# Building a minibinder against a DUF86 domain protein, mutation by mutation

The target is a DUF86 domain-containing protein from Spirochaetaceae, and the binder is an 80-residue helical minibinder. Every structure and binding effect described here is a model's prediction, not a laboratory result.

Target sequence: MHYNGVVQRKIAMLDDQLLQIEKHISSLSYEEFKDNWLLKSGAERALQVAVEIMIDIAERIIALNNAGPAESAAKAMEKLESLEIIKSAEPYRSMVKFRNIIVHEYEEIDPQIMWDLLQNRLDDFRAFRDELDQVK

Starting design: DEDALELLRLALSDDEDAARRFAELARRVFPSPRVRWRVIYPIVFPSGAVEDEEARRALAEEIVARYRPELEEEQRRARQ

Structure prediction before any mutation:
Amino acid sequence: MHYNGVVQRKIAMLDDQLLQIEKHISSLSYEEFKDNWLLKSGAERALQVAVEIMIDIAERIIALNNAGPAESAAKAMEKLESLEIIKSAEPYRSMVKFRNIIVHEYEEIDPQIMWDLLQNRLDDFRAFRDELDQVK
Amino acid sequence: DEDALELLRLALSDDEDAARRFAELARRVFPSPRVRWRVIYPIVFPSGAVEDEEARRALAEEIVARYRPELEEEQRRARQ
């Protein structure tokens, strides 16, 4: 049985965010990406939004289980693990911490690192969603 | 290396200010954004399961040491 309508709408928002990243950014070559400040800025913002949606979902599920509030977004991931909603707080806790660090940096993320995130880490968001769907 | 240990401590911390303090310390120790991001990323996203504190400390120190020569070269050039 899936969660209530609010959680389902947030999951749909996450899916839409990932689709937009994949369609418009991840389909390019690294050479097209690395020297385009608009694409890099858009990718950075889109990843931050995806993490924010993941956090919102986690906090809502914690509230529905009367287990909250968590002391932080990173602790929210640990609480989902303790509730057996997800198997492990990692990599989700690390994603939250990375996003928190990015917020305090004005200077551009190294383009190679951003590219690695776009190519290799979007599946972490999909794994998060899939774990939520598997809860009975 | 005391800086590597403090960066790791802040990366692990859930304190309200930890991310800000991490970013501030990282900018102070690694003024070059290129070097700085290459240090930040593996500290926050270790490539393996680094579950105990000693293993994480060793990893952080290894990463900082790997980029220290590049940092020293950049600082030398900046004094030109």

The starting design uses three stretches of its chain. The end of helix 1 and the loop after it sit near the target's K75 and K97: L12 makes a backbone H-bond to K97, and D14 forms a salt bridge with K75. Helix 2 lays A19, F22 and A23 along the target's N100, I101 and H104, while R27 pairs with E105. Helix 3 does the most. Its W37 and Y41 cover an apolar patch that includes the target's F98, I102 and I113, its R36 and R38 meet the acidic residues E105, E107 and D110, and F45 follows just beyond the helix.

Each mutant below is built on the running best, and replaces it only if its predicted binding is stronger.

## Around the target's K75, K97 and E105

The first mutant is A11G/R27E. It is predicted to impair binding. G11 gains a backbone H-bond to the target's K97, but at position 27 the salt bridge with E105 and the H-bond to the backbone of H104 both vanish. The likely reason is charge: E27 now sits near E105, negative beside negative.

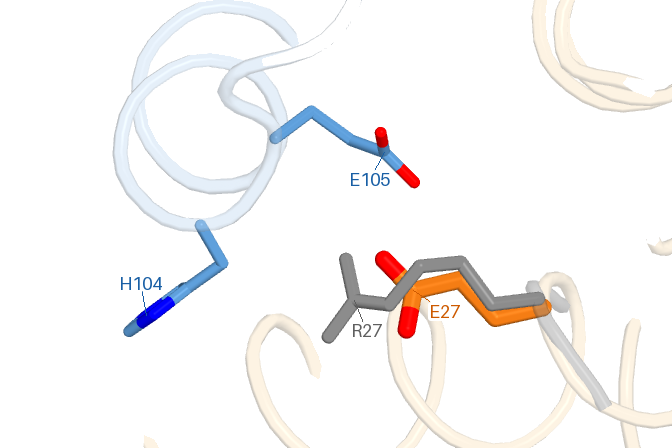
Close-up of R27E, with the old side chain in gray, the new one in orange, and the target's H104 and E105 in blue. These views use one predicted model apiece and draw its polar contacts as dashes; the text follows the consensus of the predictions, so the two can differ.

Next comes D14E/R36K, which the calculation disfavors. D14 had its salt bridge with the target's K75, and R36 had salt bridges with E105 and E107. Both replacements keep their charge, yet neither settles into a position the model trusts. The contacts don't say why, or which mutation matters more.

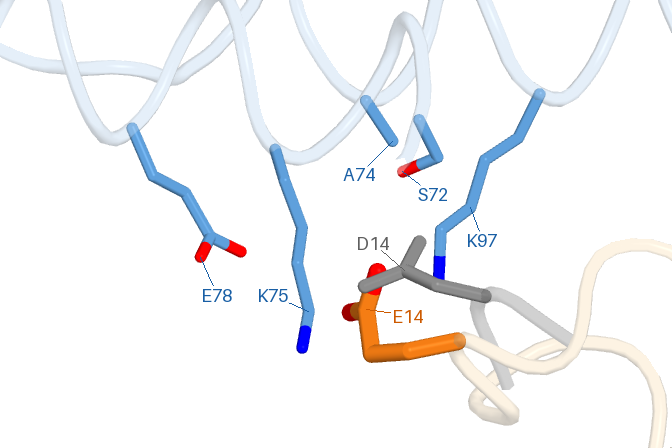
Close-up of D14E near the target's S72, A74, K75, E78 and K97.

The third mutant is L12A/A23G. Its modelled interaction gets weaker. L12 had offered a backbone H-bond to the target's K97, and A23 had rested against H104. Neither new residue is placed reliably. Both side chains shrink, so lost contact surface is a plausible cause, though the two effects can't be separated.

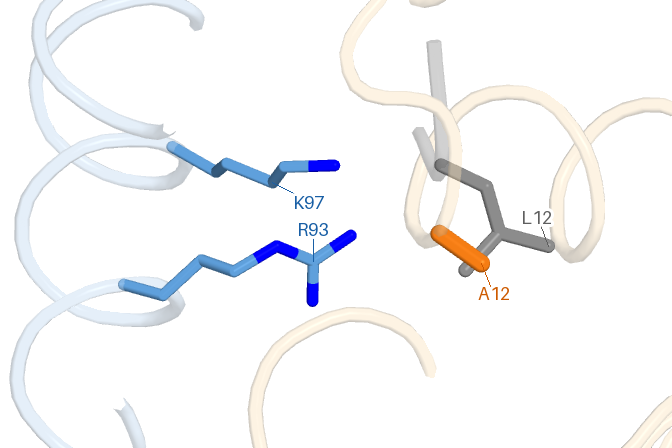
Close-up of L12A near the target's R93 and K97.

## Helix 3, its exit, and the loop at D14

W37K/R38Y follows. It is predicted to be very harmful. W37 had packed against the target's F98, I102, E105 and I109, and its side chain had an H-bond to the backbone of E108, while R38 had a salt bridge with D110. The model finds no dependable position for either replacement. Swapping a large aromatic for a charged chain probably suits this partly apolar surface badly, but R38Y may share the blame.

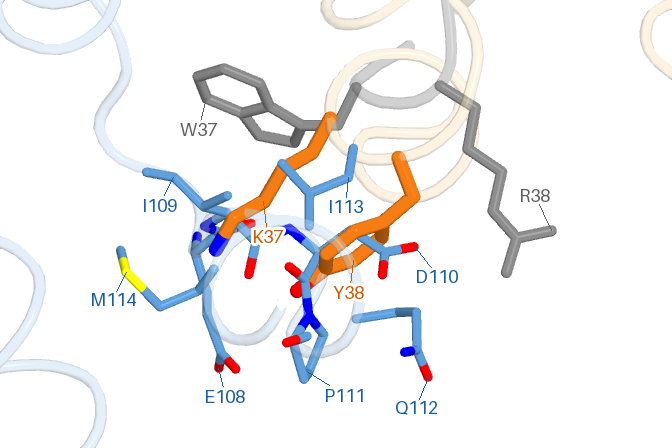
Close-up of W37K and R38Y, laid onto the earlier design's pose, with the target's E108, I109, D110, P111, Q112, I113 and M114.

The next mutant is R36L/F45M, and predicted binding is weaker. L36 gives up both salt bridges and has only slight contact with the target's E105. M45 still packs against S94, M95 and F98, and it adds a backbone H-bond to R121. Elsewhere, R56 gains a salt bridge with the target's E90. The missing positive charge at 36 seems the likelier cost, but that is an inference.

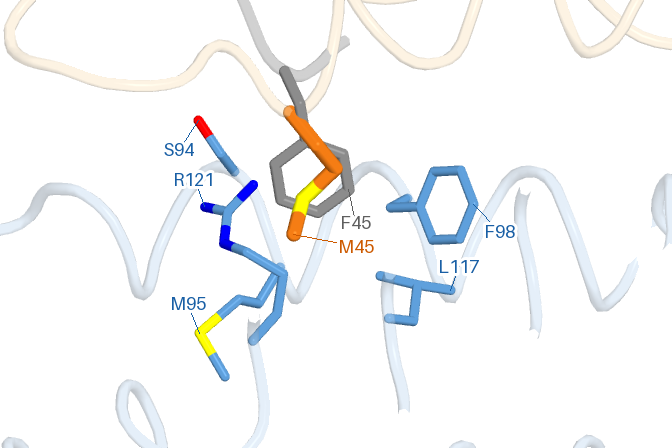
Close-up of F45M near the target's S94, M95, F98, L117 and R121.

D14G is tested alone. It is predicted to be very harmful. With no second mutation, the effect belongs to position 14: the aspartate's salt bridge with the target's K75 is gone, and G14 has no confident placement. Glycine offers no charge to replace it, which probably explains much of the loss.

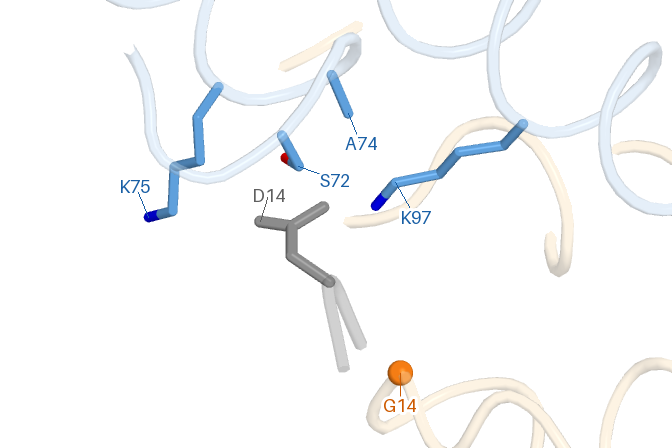
Close-up of D14G, laid onto the earlier design's pose, with the target's S72, A74, K75 and K97.

## The helix 2 face and its neighbors

Now R20F/F22V. This pair is predicted to impair binding. R20 had lain against the target's H104 and F22 against I101, and both new side chains lack a trustworthy position. Valine is smaller than phenylalanine, so a thinner contact with I101 may contribute, but the pair doesn't show which mutation hurts.

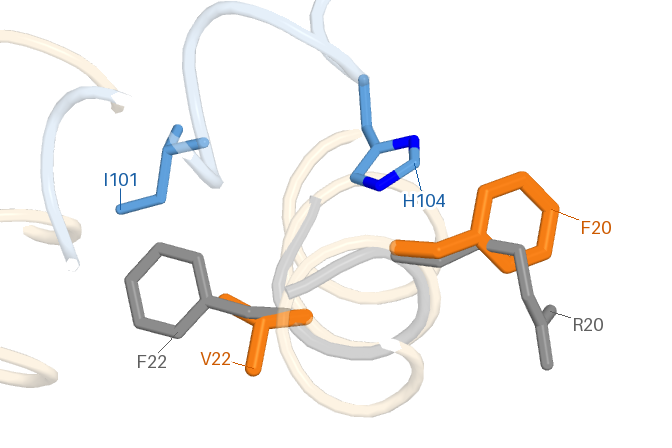
Close-up of R20F and F22V near the target's I101 and H104.

Then R34Y/I40L, which is strongly disfavored by the calculation. R34 had only a marginal contact with the target's D110, while I40 packed on I101. Neither replacement can be located with confidence, and the contacts don't explain so large a loss.

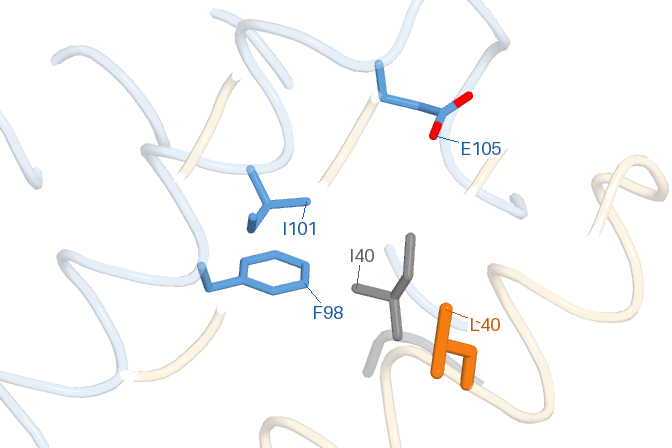
Close-up of I40L near the target's F98, I101 and E105.

V29L is another single mutation. Here the modelled interaction gets stronger, so L29 joins the running best. Neither valine nor leucine at 29 holds a steady contact with the target. The one recorded change nearby is that V44 of the binder now packs on the target's I101, so any benefit is indirect and its cause is unclear.

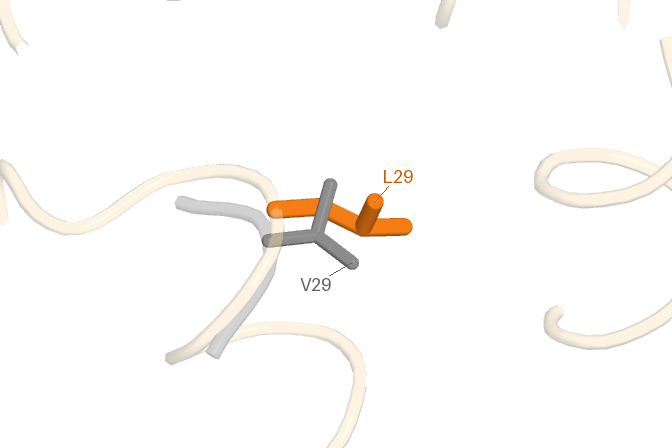
Close-up of V29L, where no target residue is close enough to be drawn.

## From the E105–D110 stretch to R93

W37F/P42N returns to helix 3. It is predicted to be helpful and becomes the running best. F37 loses the tryptophan's H-bond to the target's E108 backbone, but packs on I102, E105, E108, I109 and D110. I40 also reaches F98, while R38 trades its salt bridge with D110 for packing on I113. A smaller aromatic apparently still serves this surface well. N42 has no steady target contact, though its share in the gain is untested.

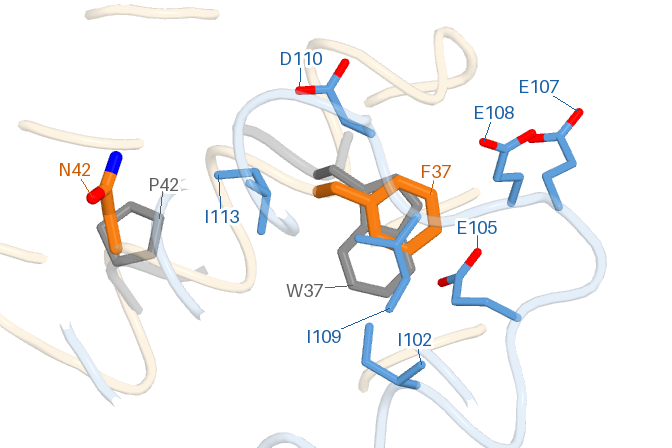
Close-up of W37F and P42N near the target's I102, E105, E107, E108, I109, D110 and I113.

A11R/R34Q is next, and it is predicted to be very harmful. R11 does gain H-bonds to the target, one to S94 and a backbone one to K97. It also brings a positive charge close to the target's R93, a likely source of repulsion. Q34 keeps the same marginal contact with D110 that R34 had, but its part can't be ruled out.

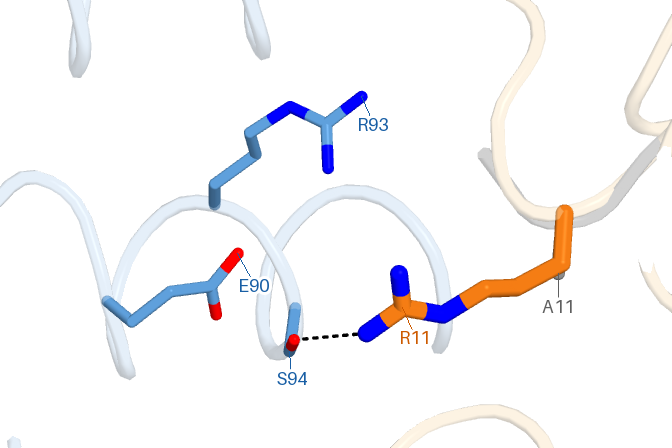
Close-up of A11R near the target's E90, R93 and S94.

## Small residues on helix 2

A19G/A23L changes two alanines. Predicted binding is far weaker. G19 makes only faint contact with the target's N100, I101 and H104, whereas L23 keeps H104 and adds E105. R36 meanwhile loses its packing on E105. Glycine has no side chain to fill the space at 19, and the bulkier leucine may disturb its surroundings, but the pair leaves this open.

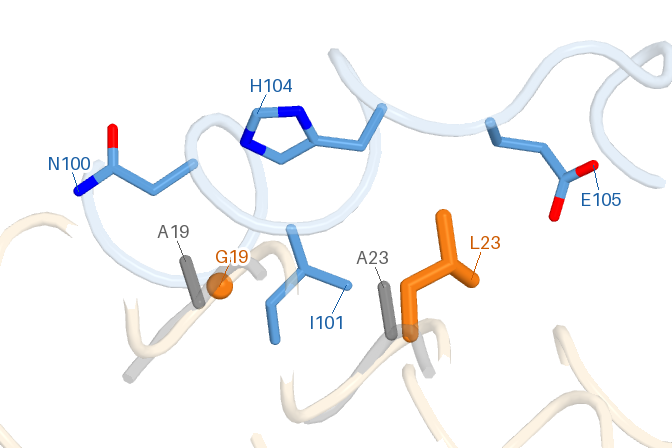
Close-up of A23L and A19G near the target's N100, I101, H104 and E105.

R20N/F22Y tests two neighboring positions again. The modelled interaction gets much weaker. Locally little changes: N20 still rests on the target's H104 and Y22 on I101. The losses lie elsewhere, where R27 drops its salt bridge with E105 and R36 its salt bridge with E107, despite a regained R38 pairing with D110. Why these mutations would cause that isn't evident.

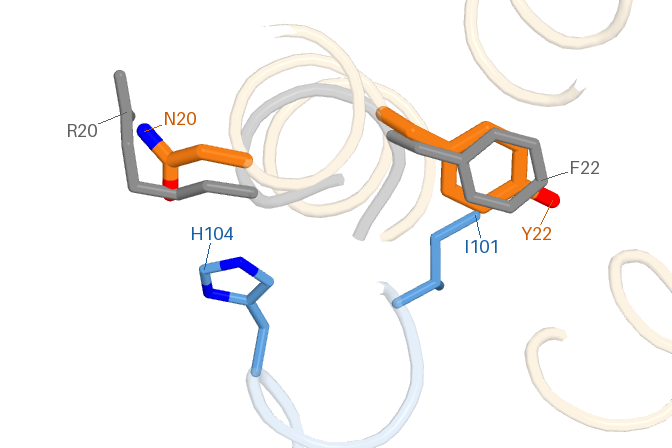
Close-up of R20N and F22Y near the target's I101 and H104.

With A19S/S47A, position 19 changes again. This mutant is favored by the calculation and is the new running best. S19 keeps the alanine's packing on the target's N100 and I101 and adds an H-bond to K97. A small polar side chain plausibly suits this spot. R38 also regains its salt bridge with D110, while D14 loses one with K97. A47 has no steady target contact, but its contribution isn't isolated.

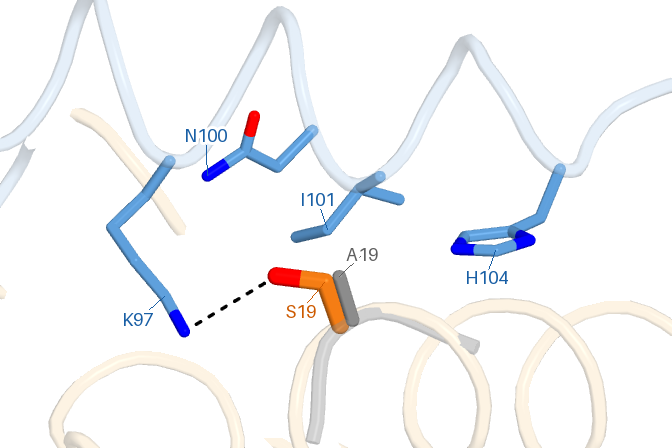
Close-up of A19S near the target's K97, N100, I101 and H104.

## The target's R93 and K97, and the pocket around Y41

A11E/P69I puts a negative charge at position 11. It is predicted to improve binding and is carried forward. E11 forms a salt bridge with the target's R93, plus backbone H-bonds to R93 and K97. Opposite charges are the natural explanation. I69 has no steady target contact, and its effect was not tested separately.

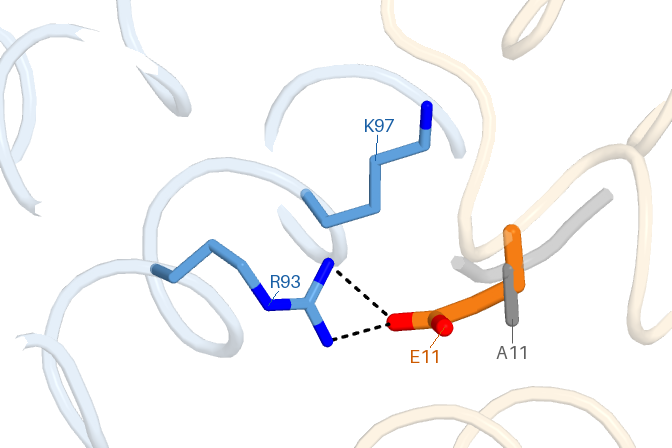
Close-up of A11E near the target's R93 and K97.

A23V/Y41F follows, and is predicted to be harmful. V23 actually touches more of the target, reaching I101 and E105 as well as H104. F41 keeps its packing on F98, I113 and L117 but, without a hydroxyl, loses the H-bond to D116. That loss may matter, as may the vanished backbone H-bonds from L10 to K97 and E11 to R93.

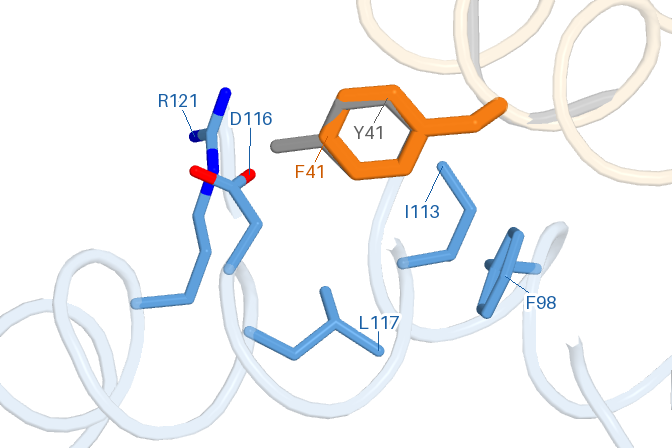
Close-up of Y41F near the target's F98, I113, D116, L117 and R121.

## Position 37 and what surrounds it

R20L/F37L is the next mutant. Its predicted binding is weaker. L20 still packs on the target's H104, but L37 holds only E105 and I109, where F37 also reached I102, E108 and D110. Leucine lacks the aromatic ring, which probably accounts for the smaller contact.

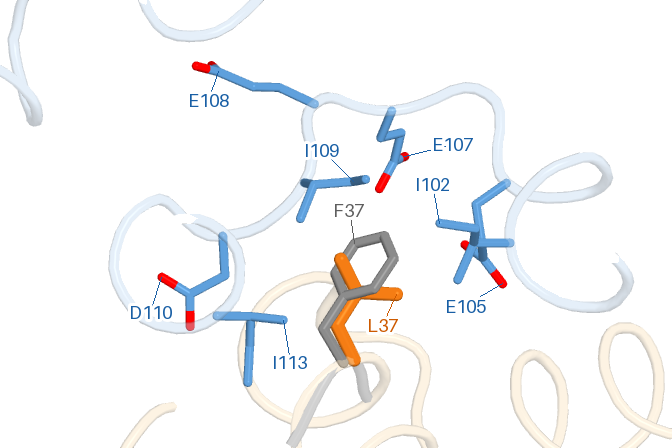
Close-up of F37L near the target's I102, E105, E107, E108, I109, D110 and I113.

A23S/F37L repeats that leucine with a different partner. It is predicted to impair binding severely. L37 again keeps only E105 and I109, and Y41 again loses its H-bond to the target's D116. S23 gains an H-bond to E105 that evidently doesn't compensate in the model.

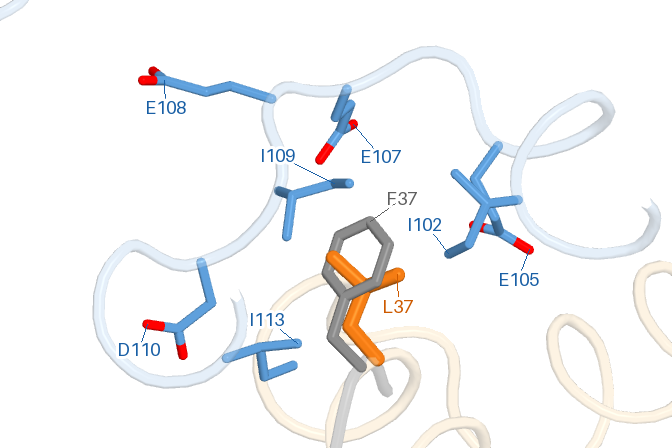
Close-up of F37L, from the mutant that also carries A23S, near the target's I102, E105, E107, E108, I109, D110 and I113.

F37N/R38S is also disfavored by the calculation. N37 packs on the target's I109 and D110 and makes an H-bond to the D110 backbone, but loses I102, E105 and E108. S38 gives up the salt bridge with D110 and scarcely meets I113. Two small polar residues replace an aromatic and a charge, a plausible reason for the loss.

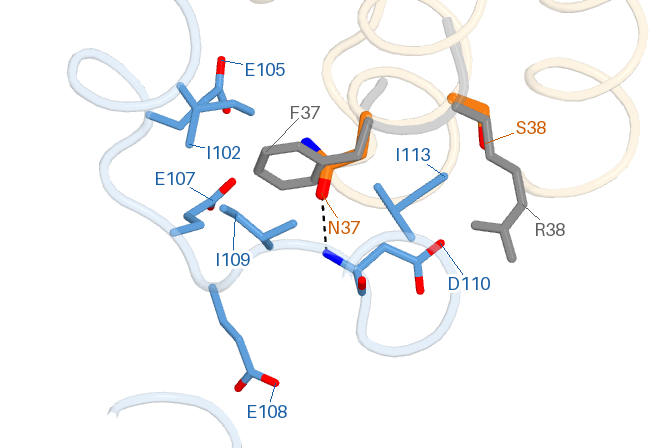
Close-up of F37N and R38S near the target's I102, E105, E107, E108, I109, D110 and I113.

## The finished interface

The overall best is therefore the A11E/P69I mutant, which also carries V29L, W37F/P42N and A19S/S47A. Its predicted binding is far stronger than the starting design's.

Final design: DEDALELLRLELSDDEDASRRFAELARRLFPSPRVRFRVIYNIVFPAGAVEDEEARRALAEEIVARYRIELEEEQRRARQ

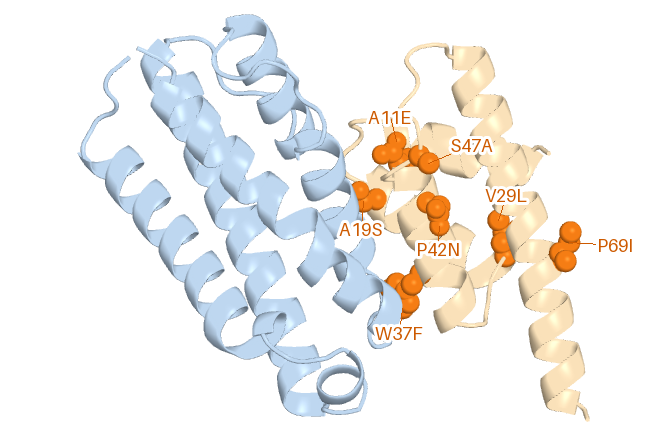
The whole final complex, with the target in pale blue, the binder in pale orange, and side chains that differ from the start as orange spheres.

## What this target wants from a binder

The predictions favor an aromatic, apolar center on helix 3. At 37, phenylalanine is the best choice seen, and lysine, leucine and asparagine all appear in weaker mutants. Y41 is worth keeping for both its packing and its H-bond to the target's D116.

Around that center, charge should complement the target. Acidic side chains suit the basic side: D14 near K75, where glycine alone is very costly, and E11 near R93, where arginine appears in a much weaker mutant. Basic side chains suit the acidic side: R27 and R36 near E105, and R38 near D110. Matching charge may not suffice, since D14E/R36K also loses.

On helix 2, the predictions favor small residues facing the target's N100, I101 and H104: serine at 19 and alanine at 23. Glycine, serine, valine and leucine at 23 all sit in losing mutants, though always with a partner mutation. R20 and F22 are also best left alone, with the same doubt.

Two cautions remain. Extra contacts don't guarantee a gain, as L23 and V23 show. And a residue without target contact can still matter, as V29L does on its own.